The target is a DUF3846 domain-containing protein from Eubacteriales, or possibly one domain of it.

Target sequence: MMKNENTIKVLKIEPGKMPYEKEMVNDLEGIQAEVEGMFECVYLDNNCIAVVNEEGKLNGMELNRRIGNDIIAGPFFICGDSDDGEFISLTDEQMEVFASEFKDAPVFSGDEPEAQPRMIVTSFNY

Starting nanobody, numbered sequentially along the chain: QVQLVESGGGLVQAEGSLRLSCLVSGDNVRLRAIGWYRQAPGKQREFVARIIGGSIIDYADSVRGRFTISKDNSKKTLYLQMGSLQPEDTAVYYCRLDGPYNYWGQGTQVTVSS

All structures and effects on binding described here come from computation, not from experiment.

## I56L in CDR2

The first variant, I56L, is predicted to bind better than the starting nanobody. Both isoleucine and leucine pack against L28, in a helix of the target, while the neighbouring binder residue S55 gains a hydrogen bond to target E86. Moving the side-chain branch away from the backbone may let the loop settle more comfortably without giving up its hydrophobic contact. This variant becomes the parent, the design on which further changes are made.

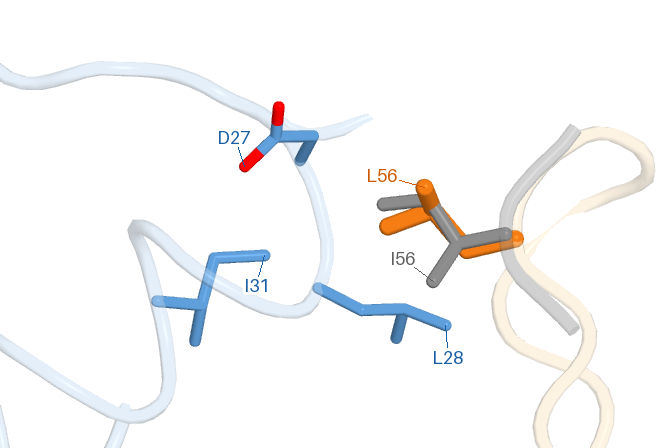
I56L beside target D27, L28 and I31, with the old side chain in gray, the new one in orange and target residues in blue. Here and below, any dashes link polar atoms that lie close in one sampled model; some don't hold up in repeat predictions, and the text doesn't count them.

## S55L in CDR2

S55L underperforms the parent in silico. Serine donates a hydrogen bond to target E86, whereas leucine can only rest against it. A nonpolar group is probably a poor neighbour for a carboxylate, and an added contact between binder D98 and target Y43 does not compensate. Serine is retained.

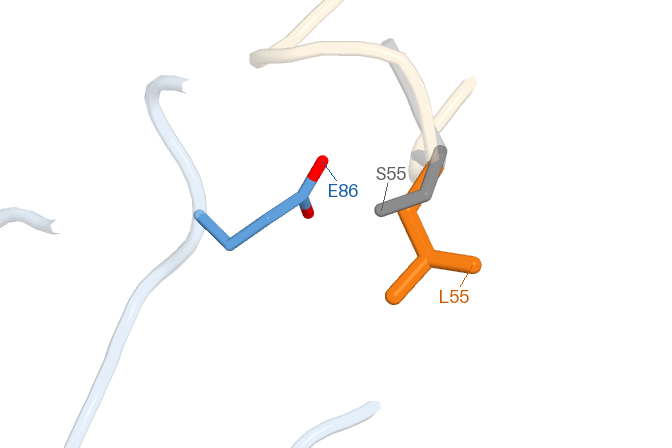
S55L and target E86.

## R32M in CDR1

R32M is predicted to be strongly deleterious. In the parent, R32 lies against target Y43, D81 and G85 and forms a salt bridge with D81. With methionine, the nanobody cannot be placed reliably on the target. Methionine is also long and flexible but carries no charge, which suggests that packing alone is insufficient beside D81. The change is discarded.

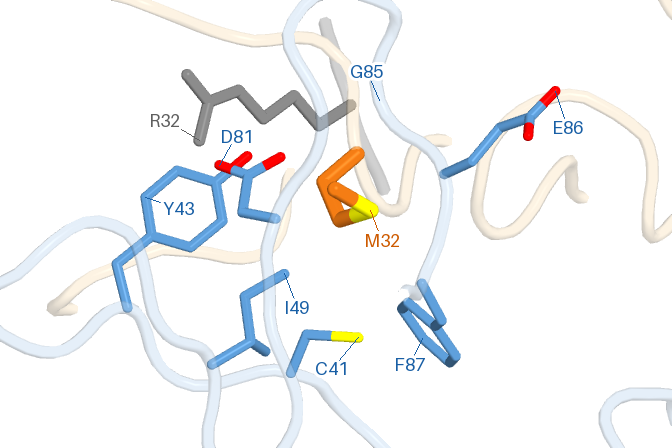
R32M with the surrounding target residues, including Y43, D81 and G85.

## G54K in CDR2

The predicted effect of G54K is neutral. Glycine only grazes target D84 and E86. Lysine packs against D84 and forms a salt bridge with it, its backbone hydrogen-bonds to E86, and binder D98 again meets target Y43. These additions bring no net gain, perhaps because desolvating and ordering a lysine costs as much as the ion pair returns. The parent is unchanged.

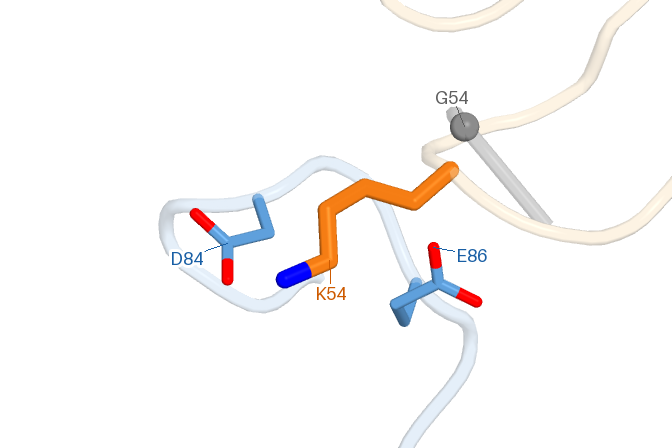
G54K next to target D84 and E86.

## P100R in CDR3

P100R ranks worse than the parent. Proline makes only glancing contact with V42 and Y43 on a target strand, while arginine reaches target D45 and forms a salt bridge. The contacts alone do not explain the loss. One possibility is that proline restrains CDR3, helping the adjacent G99 maintain its backbone hydrogen bond with target Y43. Proline stays.

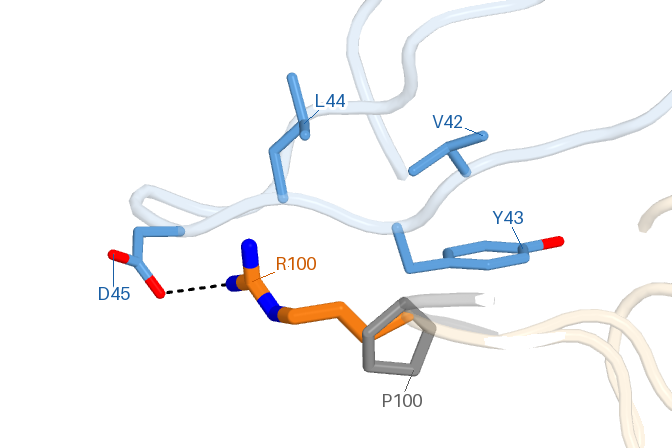
P100R alongside target V42, Y43, L44 and D45.

## S55E in CDR2

S55E performs about as well as the parent in silico and is not adopted. Glutamate gives up the hydrogen bond to target E86 and makes no persistent target contact, although binder D98 picks up packing on target Y43. It may simply turn toward solvent, away from the like charge. The serine hydrogen bond thus appears dispensable, and the penalty for leucine more likely reflects what is placed against E86.

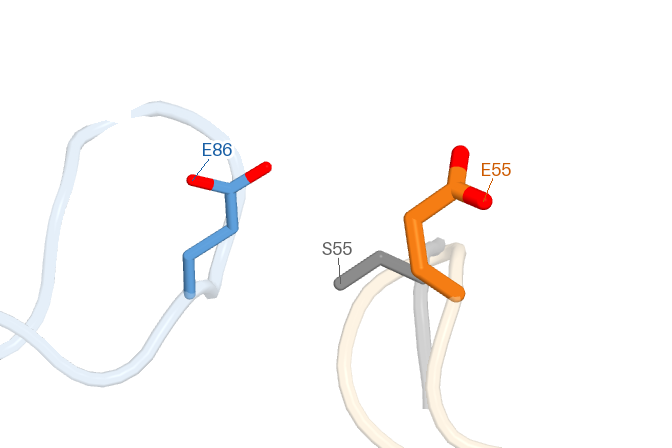
S55E and target E86.

## P100K in CDR3

P100K is predicted to destabilize the complex. Like arginine, lysine exchanges the light contact with target V42 and Y43 for a salt bridge to target D45. That both basic residues form this pair and both fare worse supports the idea that proline contributes through loop shape. The parent keeps P100.

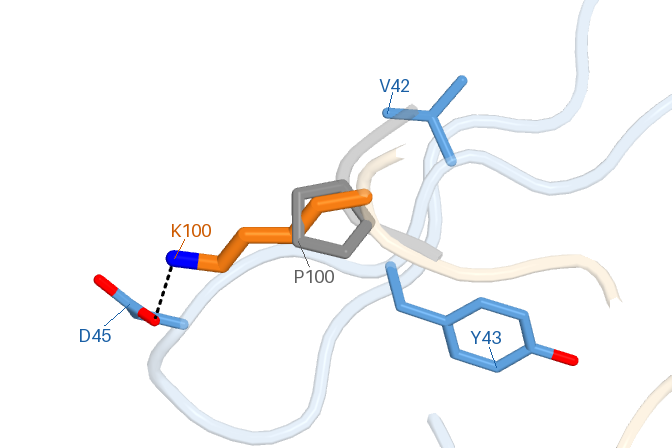
P100K near target V42, Y43 and D45.

## L56F in CDR2

L56F is predicted to bind far worse. Leucine packs on target L28, but phenylalanine lies against N26, D27 and I31 instead, and the hydrogen bond from binder S55 to target E86 disappears. The rigid ring may be too large for the space that isoleucine and leucine occupy, shifting the loop and meeting partly polar surface. Leucine is kept.

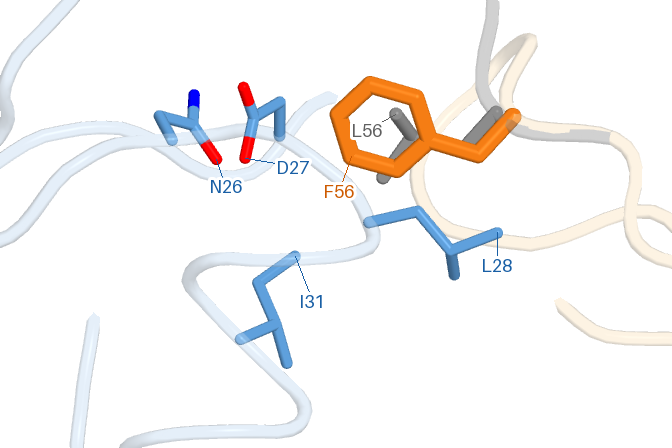
L56F among target N26, D27, L28 and I31.

## S55Y in CDR2

S55Y ranks below the parent and is set aside. Despite its hydroxyl group, tyrosine does not reproduce the serine hydrogen bond and instead packs on target E86. As with leucine, the likely cost is a bulky, uncharged group crowding a carboxylate that favours hydration.

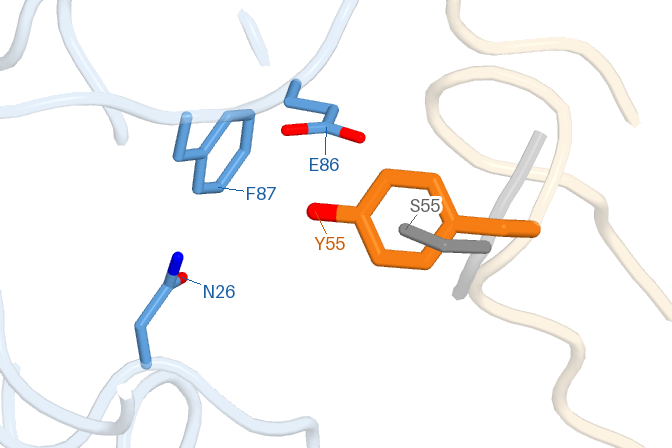
S55Y with target N26, E86 and F87.

## S55H in CDR2

A deleterious effect is also predicted for S55H. Histidine is polar, yet it too replaces the hydrogen bond with packing against target E86. Leucine, tyrosine and histidine all rest on this residue and all underperform, whereas glutamate stays clear and is neutral. Burying E86 therefore seems unprofitable, and serine remains.

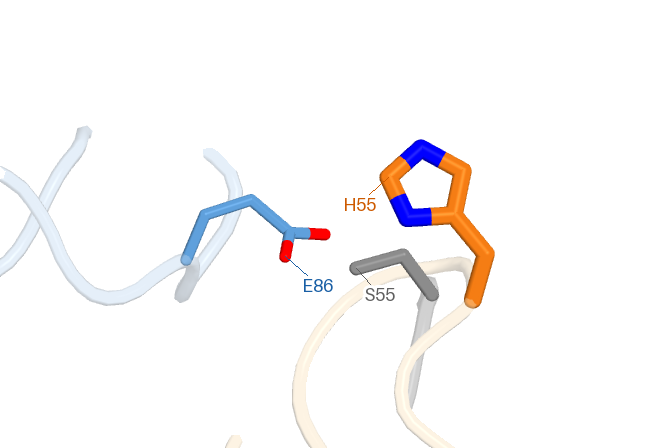
S55H and target E86.

## D98K in CDR3

D98K underperforms the parent by a wide margin in silico. The aspartate packs on target C41 and hydrogen-bonds to its backbone, and with lysine no dependable binding mode emerges. A short carboxylate is well suited to accepting a hydrogen bond from an exposed strand edge. Lysine is longer, oppositely charged and unable to accept one through its side chain. The change is rejected.

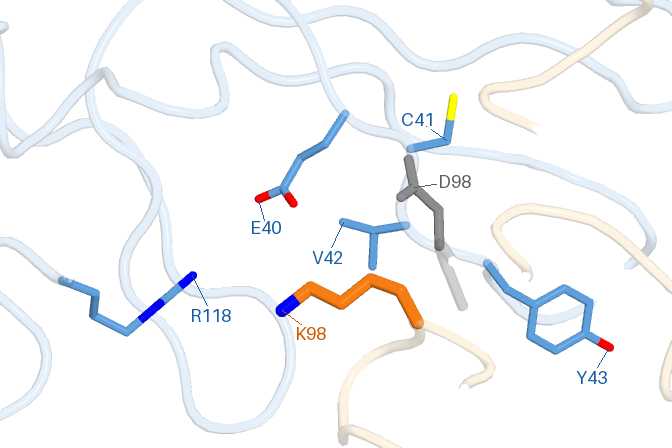
D98K beside target E40, C41, V42, Y43 and R118.

## D98Q in CDR3

D98Q likewise ranks far worse. The model no longer settles on a complex, so no counterpart to the contacts with target C41 can be identified. Glutamine can accept hydrogen bonds, but it is uncharged and one methylene longer than aspartate. Together with the lysine result, this suggests a need for short reach, negative charge or both. D98 is retained.

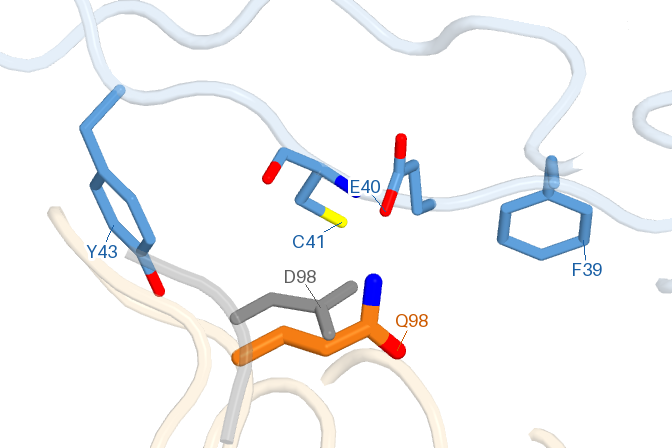
D98Q with target F39, E40, C41 and Y43.

## A33I in CDR1

A33I is predicted to destabilize the complex severely. The alanine methyl group fits against target C41 and Y43, while the isoleucine variant yields no trustworthy arrangement of the two proteins. There is probably little spare room over this strand, so a larger, branched side chain would hold the surfaces apart. Alanine stays.

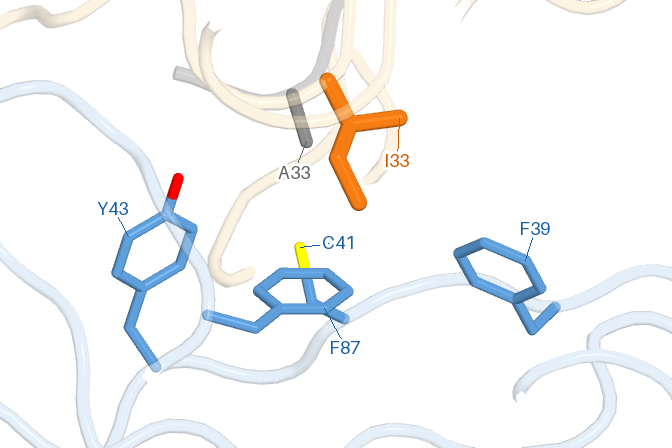
A33I facing target F39, C41, Y43 and F87.

## R32K in CDR1

R32K outperforms the parent in silico. Lysine preserves the packing on target Y43, D81 and G85 and the salt bridge with D81, and it adds a hydrogen bond to the backbone of target S82. Binder D98 also packs on target Y43. Read alongside R32M, this suggests that positive charge is the key requirement and that the compact ammonium group fits better than a broad guanidinium. This variant, carrying I56L and R32K, is the new parent.

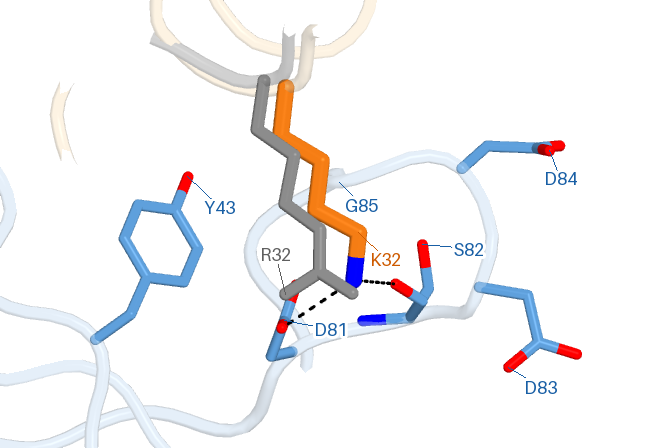
R32K beside target Y43 and the segment from D81 to G85.

## R50L in CDR2

R50L is predicted to be highly deleterious. R50 packs on target F39, hydrogen-bonds to its backbone and forms a salt bridge with target E54. The leucine variant has no well-defined position on the target. Leucine might supply some packing but neither polar interaction, so these probably account for much of the value of arginine. R50 is kept.

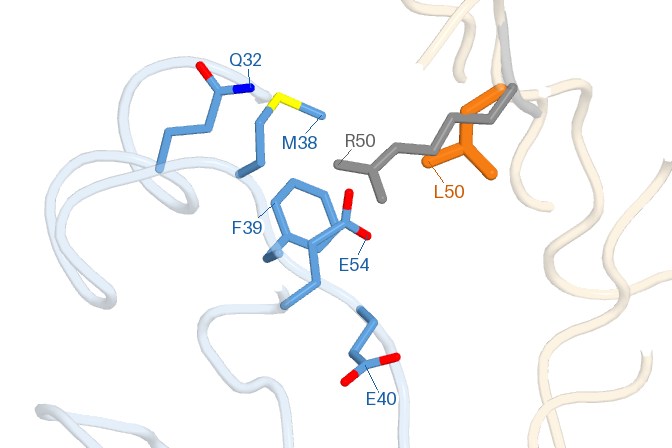
R50L laid onto the parent's pose, with target Q32, M38, F39, E40 and E54.

## I52V in CDR2

I52V is predicted to be beneficial. Valine packs on target F39 and F87 just as isoleucine does, and the differences appear elsewhere. Binder Y37 now packs on target E54, L56 on target D27, and R96 gains a salt bridge to target E40. Meanwhile, binder R50 loses its packing on F39 and S55 its hydrogen bond to E86. Removing a methyl group may allow the nanobody to reseat more favourably, although no single contact can be credited. The change is carried forward.

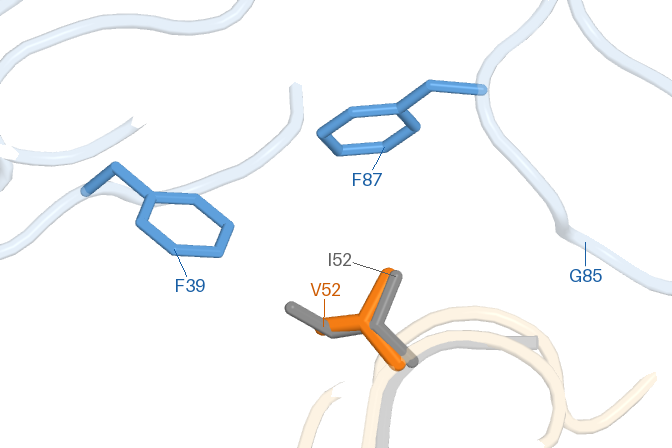
I52V with target F39, G85 and F87.

## The final design and the target's preferences

The best design combines I56L, R32K and I52V. It ranks far better than the starting nanobody, and its interface is modelled with confidence.

Final sequence: QVQLVESGGGLVQAEGSLRLSCLVSGDNVRLKAIGWYRQAPGKQREFVARIVGGSLIDYADSVRGRFTISKDNSKKTLYLQMGSLQPEDTAVYYCRLDGPYNYWGQGTQVTVSS

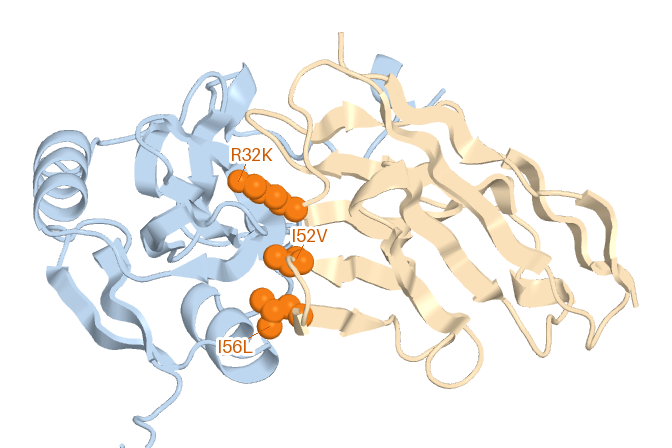
The whole final complex, with the target in pale blue, the binder in pale orange and the side chains that differ from the start as orange spheres.

The predictions favour a binder that closely follows the target strand from F39 to Y43. Binder R50, D98 and G99 hydrogen-bond to its backbone at F39, C41 and Y43 respectively, and A33 fits against C41 and Y43. The preferred side chains are arginine at 50, aspartate at 98 and a small one at 33, with proline at 100 perhaps holding CDR3 in shape.

Around this strand, the target's acidic residues call for well-placed positive charges. Binder position 32 favours lysine, which pairs with D81, while R50 pairs with E54 and R96 with both E40 and E54. Binder Y37, N102, D58 and R30 add hydrogen bonds to target E54, E40, Q32 and the D83 backbone respectively, although they, like R96, were not varied.

The hydrophobic contacts favour modest aliphatic groups: valine at binder position 52 against target F39 and F87, and leucine at 56, which ends up against target D27 and I31. The untested framework residue F47 covers target M38.

The predictions argue against added bulk at binder positions 33 and 56, large side chains at 55 that press on target E86, and removal of the native charge at 32, 50 or 98. Extra salt bridges to target D84 or D45 bring no predicted benefit. The gains come instead from conservative changes that refine the fit of existing contacts.